# Fitting a nanobody to a staphylococcal pentapeptide repeat protein

A surface built largely from β-strands poses an awkward chemical problem: nonpolar and charged side chains lie close together, and a binder must cover the former without stranding the latter away from water. The target here was such a surface on a pentapeptide repeat-containing protein from Staphylococcus, and the binder was a 113-residue nanobody. All structures and effects on binding were computed, and none was tested by experiment.

Target sequence: MTSKADLSLSVFTNEHYKSIKYTNSTFRNAMYDDLEINKSYFKNCDFSEGIFKNVHTVSNTKLINCDFSSSIFVNINFFKTLMSKVNYSVTTFDDSQFNALTIEQTSFKDCSLRNVTFNDVVLKKVVFEKCGIRFM

Starting nanobody: QVQLQESGGGLVQAGGSLRLSCAASGNTSGLLLMGWYRQAPGKEREFVAAINIYGNTIYADSVKGRFTISRDNAKNTVYLQMNSLKPEDTAVYYCASIGGGYWGQGTQVTVSS

This is the structural model for those sequences.
Amino acid sequence: MTSKADLSLSVFTNEHYKSIKYTNSTFRNAMYDDLEINKSYFKNCDFSEGIFKNVHTVSNTKLINCDFSSSIFVNINFFKTLMSKVNYSVTTFDDSQFNALTIEQTSFKDCSLRNVTFNDVVLKKVVFEKCGIRFM
Amino acid sequence: QVQLQESGGGLVQAGGSLRLSCAASGNTSGLLLMGWYRQAPGKEREFVAAINIYGNTIYADSVKGRFTISRDNAKNTVYLQMNSLKPEDTAVYYCASIGGGYWGQGTQVTVSS
């Protein structure tokens, strides 16, 4: 488990991460390309102002009290991932999926959602505010 | 305050090349992650390419291998070299600061068949 790491501006490409754990860490302005993340844990992490392309979370990944604000997501698939107290304000999602997962105490404010699907998703105390939603 | 100004757009035949420039002025010290977006008529704006302050890059799949993003930090300028252009690349191209909220006004690229 890694705590208080500064991974700002890091680049993560072509990796399969399993059972990685970060707490109280920053990934601000990081770039992600072609990643699979499995059984991993992120708590109190700053993922803001980043770009996520072709990133898949697979089973038992948890995002708790994480900040993704002002980030861009292209072709992202969140599968069986717990999202609790996550900030998605001012984000853009393109061609992305939320599948078979729980989202709780989480905000999507001022978001642009283009060609995004929510399939078998449980929403508890989730806010959508001022979001542009497109299905094409 | 930051201002972004694109240039280099125009009309080009399919298979041709264009080089777009994006000059940044004002308080540019926070321009860590820069990108290009495009919007074709009747479509939503879409991501094209991004580059960080160290020169690391990400490309949309539709342009990978044909487009190259680069930057000159001393000139506060970001470039998009577009090769092997196709009619479907026709769009207004925008320069942007990812996370910073600054956008240029766009430059038109038209690719004729």

Residues are numbered sequentially along each chain, without an antibody numbering scheme. In the starting model, the binder's CDR2 loop lay across target Leu9, Val11, Met31, Asp33 and Lys53. CDR1 met target Met31 and Gly50, CDR3 met Ile72, and the framework reached Ile51, Lys53, Ile72, Val74 and Arg134. Each round changed the running best, initially this starting design.

## Round 1: I58D

If I58D is made, predicted binding is likely to be far poorer. Ile58 in CDR2 had rested against target Met31, Asp33 and Lys53, whereas the variant could not be placed reliably. Aspartate probably gave up nonpolar contact while bringing a negative charge close to Asp33.

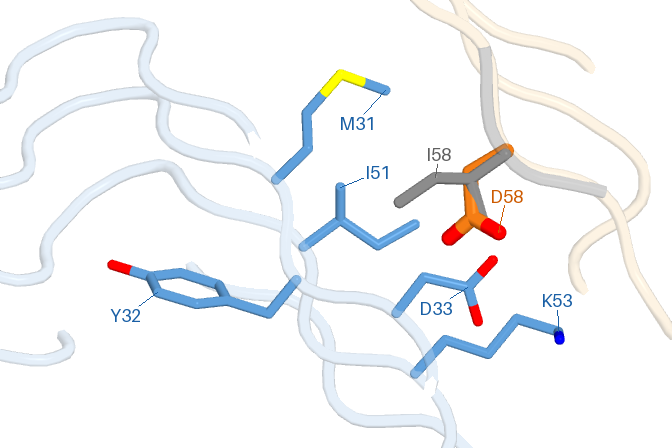
I58D laid onto the earlier pose near target Met31, Asp33 and Lys53, with the old side chain gray, the new one orange and target residues blue. Only one of the repeated predictions is pictured each time, with dashes for its possible hydrogen bonds; the description keeps to bonds found in a majority of the models.

## Round 2: T57S+G99A

T57S+G99A appeared to impair modelled binding. Thr57 in CDR2 had only grazed target Met31, and Gly99 in CDR3 had brushed Glu49 and Ser70. The variant had no dependable pose. Such faint contacts did not explain the loss, and the pair was dropped.

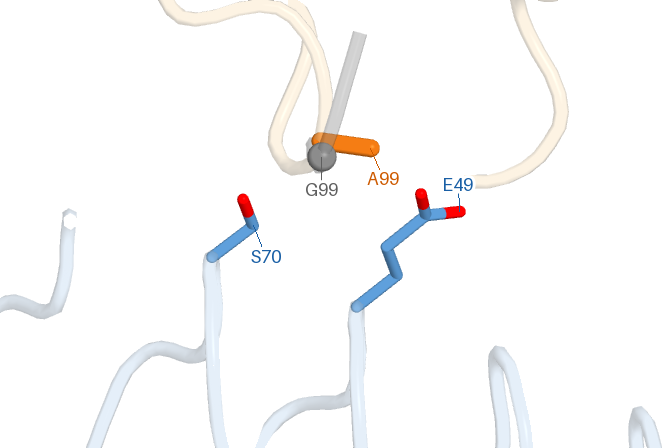
G99A beside target Glu49 and Ser70.

## Round 3: I98S+G99S

The I98S+G99S mutant was expected to bind about as well as the running best. In CDR3, Ile98's contact with target Ile72 gave way to Ser98 lying against Glu49 and hydrogen-bonding to its backbone. Ser99 also hydrogen-bonded to Glu49. Binder Leu33 gained target Asn29, while binder Phe47 lost Ile51. Polar gains may have offset nonpolar losses, and neither serine was kept.

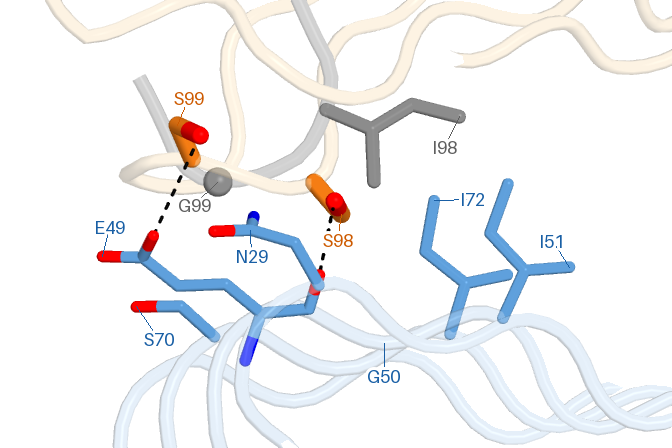
I98S+G99S with target Glu49, Gly50, Ser70 and Ile72.

## Round 4: I58V+G99D

The computed binding verdict on I58V+G99D: greatly worsened, with no trustworthy pose. Valine may have been too short to span target Met31, Asp33 and Lys53 as Ile58 had, and Asp99 may have been repelled by target Glu49. The two effects could not be separated.

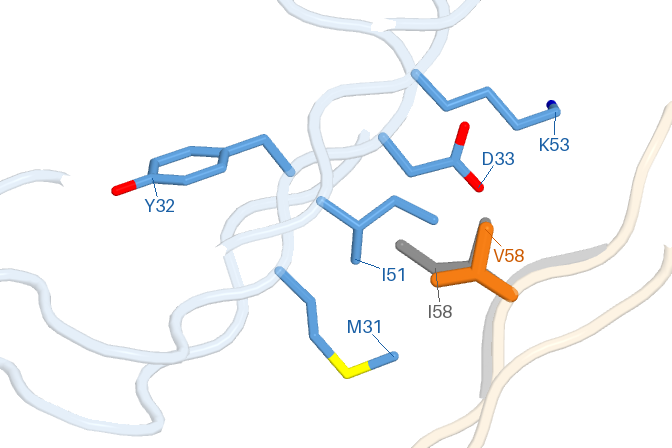
I58V laid onto the earlier pose near target Met31, Asp33 and Lys53.

## Round 5: N56G+T57W

As a result of N56G+T57W, predicted affinity was neither clearly gained nor lost. Asn56 in CDR2 had leaned on target Val11, while Gly56 and the bulky Trp57 only skimmed Val11 and Met31. Binder Asn52 gained a hydrogen bond to the target's Leu9 backbone, but binder Phe47 lost Val74 and binder Asp61 neared the like-charged Asp33. The pair was not retained.

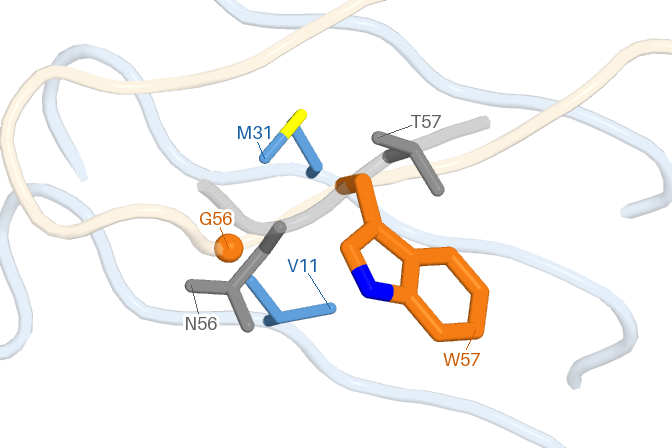
N56G+T57W beside target Val11 and Met31.

## Round 6: L32K+I98V

For L32K+I98V, predicted binding improved relative to the running best. Leu32 in CDR1 had hardly reached target Leu9 and Asn29, whereas Lys32 settled against Asn29. Val98 kept target Ile72 and added Ile51. Lysine's long, flexible chain may suit a polar neighbor, and the smaller valine may seat CDR3 more closely, though neither was tested alone. Both were carried forward.

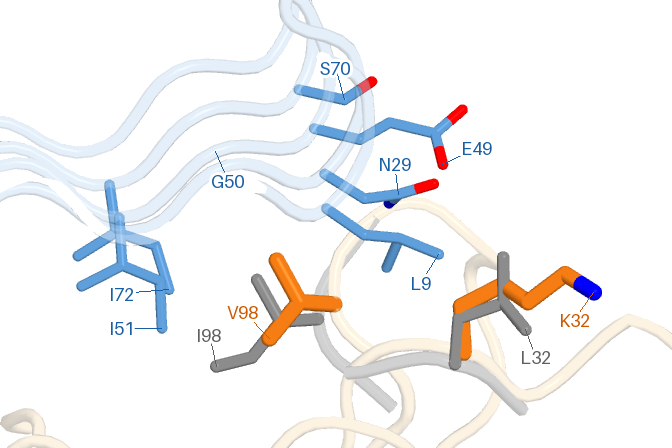
L32K+I98V with target Leu9, Asn29, Ile51 and Ile72.

## Round 7: A50V

If A50V is made, modelled binding is likely to be better. Ala50 in CDR2 had fallen just short of target Met31 and Ile51, while Val50 made firm contact with Ile51. Its added methyl groups plausibly filled a small nonpolar gap. The change joined the running best.

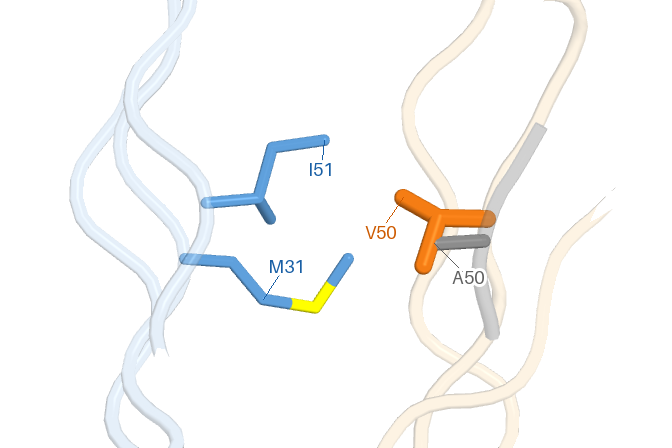
A50V beside target Met31 and Ile51.

## Round 8: Y54V+T57Y

Y54V+T57Y appeared to impair predicted binding severely. In CDR2, Val54 kept Tyr54's contact with target Leu9 and added Asn29, while Tyr57 only grazed Met31 and Ile51. The pose shifted: binder Lys32 formed a salt bridge with target Glu49, but Lys32 and Leu33 left Asn29, and Phe47 left Ile51. The new contacts seemingly could not compensate, and the pair was dropped.

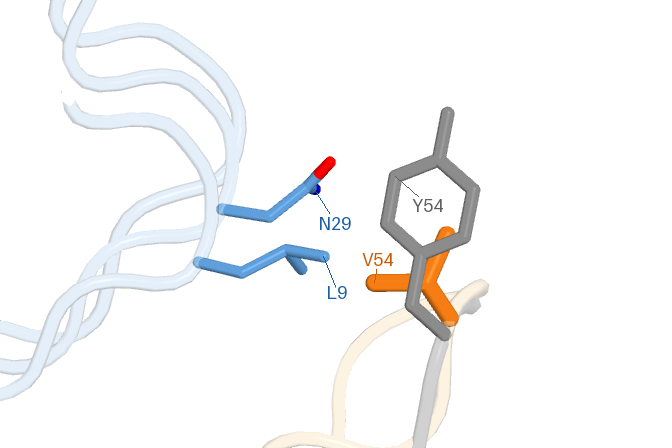
Y54V near target Leu9 and Asn29, with the old binder laid onto the new pose.

## Round 9: N52I

The N52I mutant was expected to bind far less avidly than the running best. Asn52 in CDR2 had lain against target Met31, and with isoleucine no convincing complex emerged. A nonpolar neighbor was no guarantee that a nonpolar replacement would fit. The branched chain may have crowded the site, or the amide may have supported the loop.

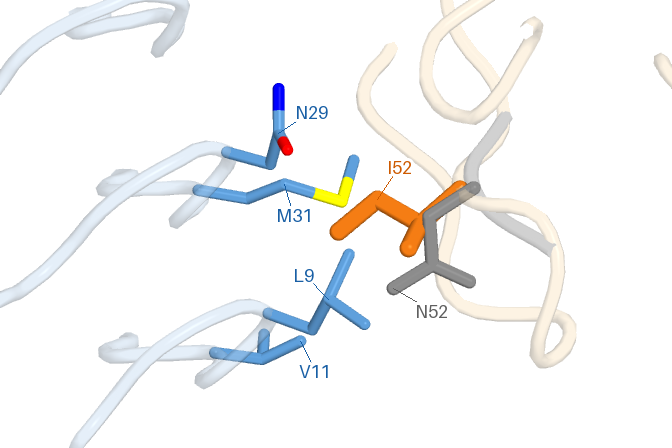
N52I laid onto the earlier pose near target Leu9, Val11, Asn29 and Met31.

## Round 10: N56T+I58N

The predicted binding verdict on N56T+I58N: much worsened. The binder's contacts from Asn56 to target Val11, and from Ile58 to Met31, Asp33 and Lys53, gave way to an uncertain pose. Since position 56 had tolerated glycine in round 5, the polar replacement of Ile58 was the likelier, though unproven, cause.

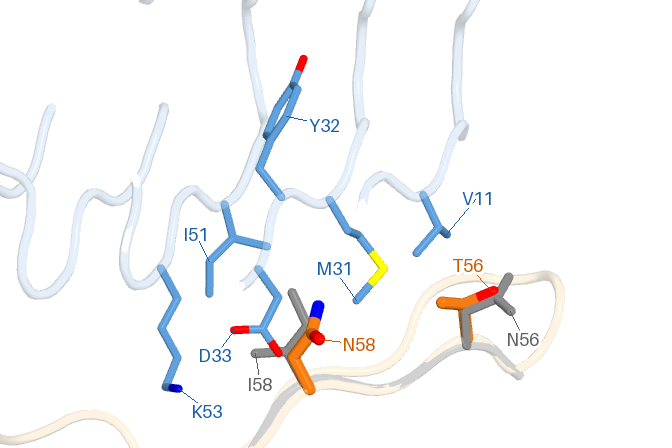
N56T+I58N laid onto the earlier pose near target Val11, Met31, Asp33 and Lys53.

## Round 11: L33I+N56H

As a result of L33I+N56H, predicted affinity was gained. In CDR1, Ile33 kept Leu33's contacts with target Asn29 and Met31 and exchanged Gly50 for Ile51. His56 rested on target Val11, as asparagine had. Framework Arg45 now lay against target Arg114 and made a backbone hydrogen bond to it, despite their like charges. Isoleucine's branching may fit the nonpolar patch better, but the credit belonged to the pair, and both were kept.

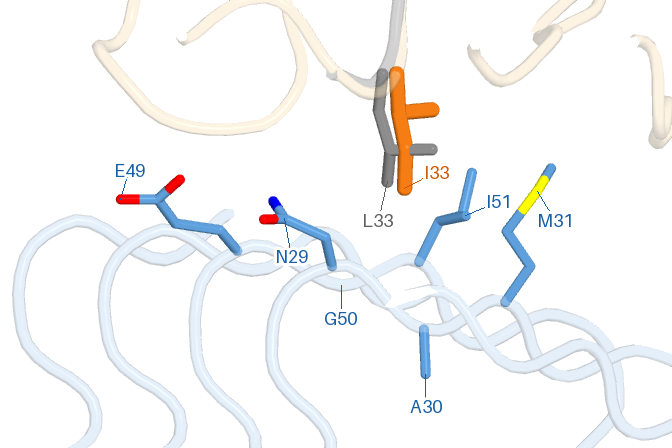
L33I with target Asn29, Met31, Gly50 and Ile51.

## Round 12: I33Y+N52L

For I33Y+N52L, modelled binding deteriorated sharply relative to the running best, leaving no credible pose. Tyrosine may have been too large for Ile33's place among target Asn29, Met31 and Ile51. Leu52 also removed the asparagine beside Met31, echoing round 9, so either change could have been responsible.

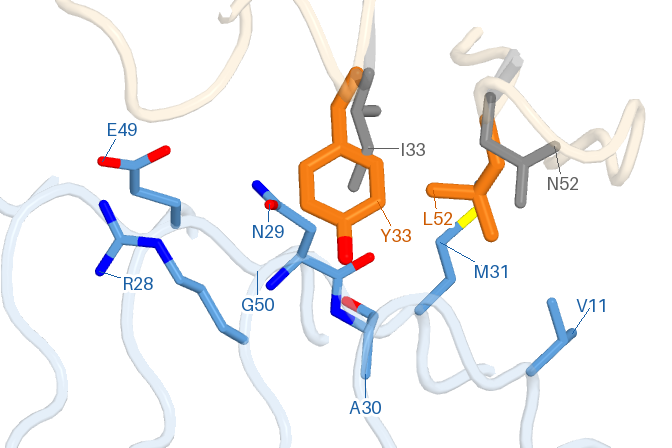
I33Y+N52L laid onto the earlier pose near target Val11, Asn29 and Met31.

## Round 13: Y54R+I58F

If Y54R+I58F is made, predicted binding is likely to be poorer. Arg54 still met target Leu9. Phe58 spread over target Val11, Thr13, Met31, Tyr32 and Asp33, but lost Ile58's contact with Lys53. Salt bridges from binder Glu44 to target Arg114 and binder Asp61 to target Lys53 also disappeared. Broader local contact may have cost the framework its charge pairing, and the changes were discarded.

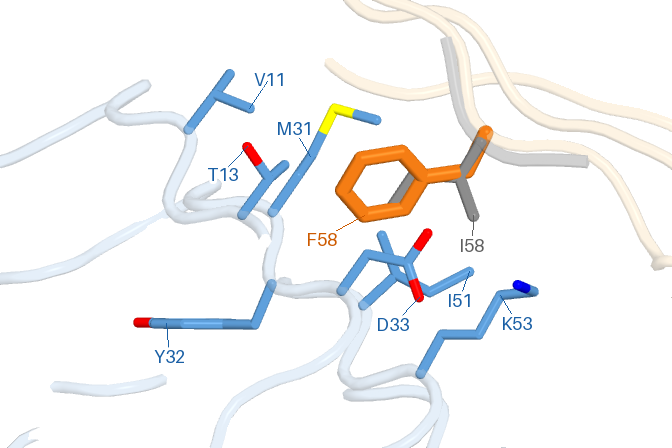
I58F with target Val11, Thr13, Met31, Tyr32, Asp33 and Lys53.

## Round 14: Y59D

Y59D appeared to impair computed binding greatly. Tyr59 in CDR2 had made a backbone hydrogen bond to target Lys53, which Asp59 scarcely reached despite its opposite charge. The pose shifted, with binder Lys32 leaving target Leu9 and Asn29 for a salt bridge with Glu49, and Ile33 leaving Asn29 and gaining Ile72. The tyrosine ring may have held the backbone in position for its bond.

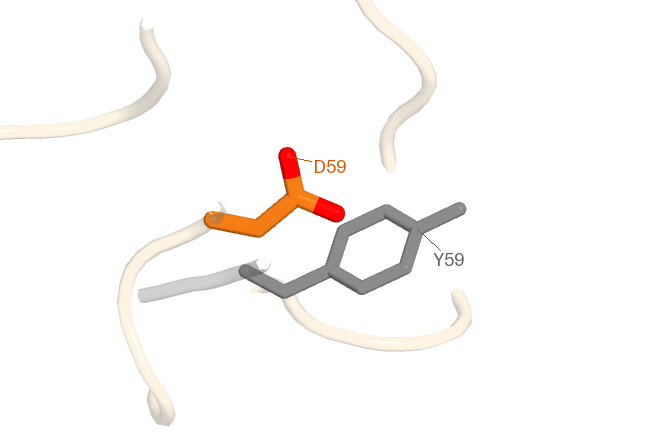
Y59D, with no target residue close enough to be drawn.

## Round 15: I33G+Y59R

The I33G+Y59R mutant was predicted to bind much less avidly than the running best. Gly33 kept none of isoleucine's steady contacts with target Asn29, Met31 and Ile51, and Arg59 lost the backbone bond to Lys53. Binder Phe47 gained target Ile72 and Asp94, but the bridge from binder Glu44 to Arg114 broke. Either change could have loosened the interface.

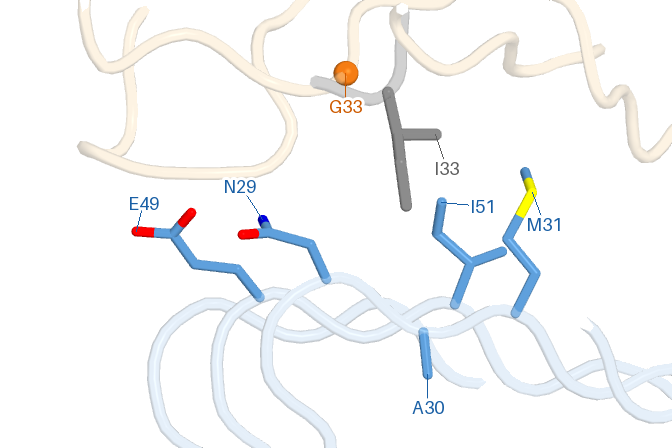
I33G with target Asn29, Met31 and Ile51.

## Round 16: I33T+V98I

The modelled binding verdict on I33T+V98I: greatly worsened. Thr33 retained target Ile51 but lost Asn29 and Met31. Ile98 touched target Ile51 and Ile72, without Val98's contacts to Glu49 and Gly50. Binder Lys32 left Leu9 and Asn29, and Glu44 lost its bridge to Arg114. The smaller, more polar threonine and the bulkier isoleucine may together have unseated the loops. Neither was kept.

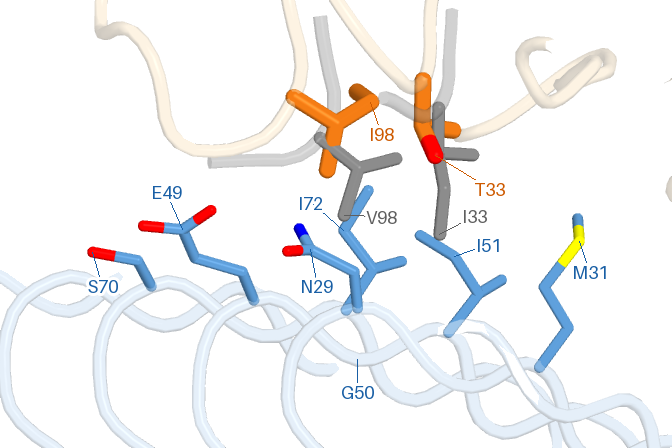
I33T+V98I with target Asn29, Met31, Glu49, Ile51 and Ile72.

## What the target wants from a binder

The best design came from round 11 and carried L32K+L33I+A50V+N56H+I98V. It had a confidently modelled interface and was predicted to bind far better than the start.

Final nanobody: QVQLQESGGGLVQAGGSLRLSCAASGNTSGLKIMGWYRQAPGKEREFVAVINIYGHTIYADSVKGRFTISRDNAKNTVYLQMNSLKPEDTAVYYCASVGGGYWGQGTQVTVSS

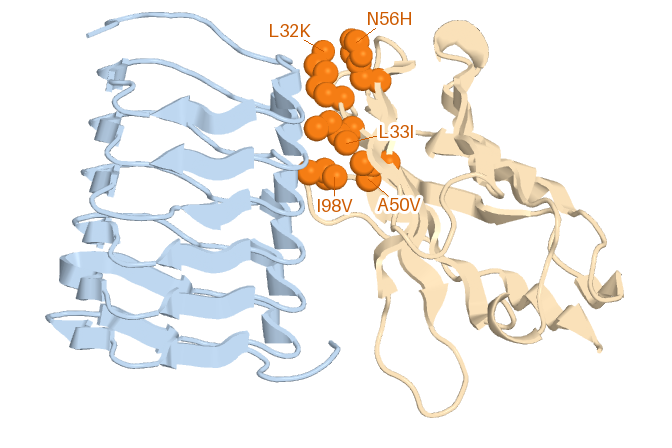
The final complex, with the target pale blue, the binder pale orange and the side chains that differ from the start as orange spheres.

The predictions favored compact, branched nonpolar side chains over target Met31, Ile51 and Ile72, supplied by binder Ile33, Val50, Ile58 and Val98. Beside these, they favored binder Asn52 against Met31 and Tyr59 with its backbone bonded to Lys53. Toward the edge, binder Lys32 and Tyr54 covered target Leu9, and His56 covered Val11. Of the retained changes, only A50V was tested alone.

The framework also carried the modelled interface. Binder Phe47 lay on target Ile51, Lys53 and Val74, Trp103 lay on Met136, and Tyr37 hydrogen-bonded to Asp94. Salt bridges joined binder Glu44 to target Arg114 and Arg134, Arg45 to Asp94, and Asp61 to Lys53. These positions were never varied.

The predictions argued most directly against aspartate at binder position 58 or 59 and isoleucine at 52. Paired changes also cautioned against other replacements at those positions, and against glycine, threonine or tyrosine at 33. Overall, they favored small refinements of fit that preserved the pose over new contacts gained by displacing it.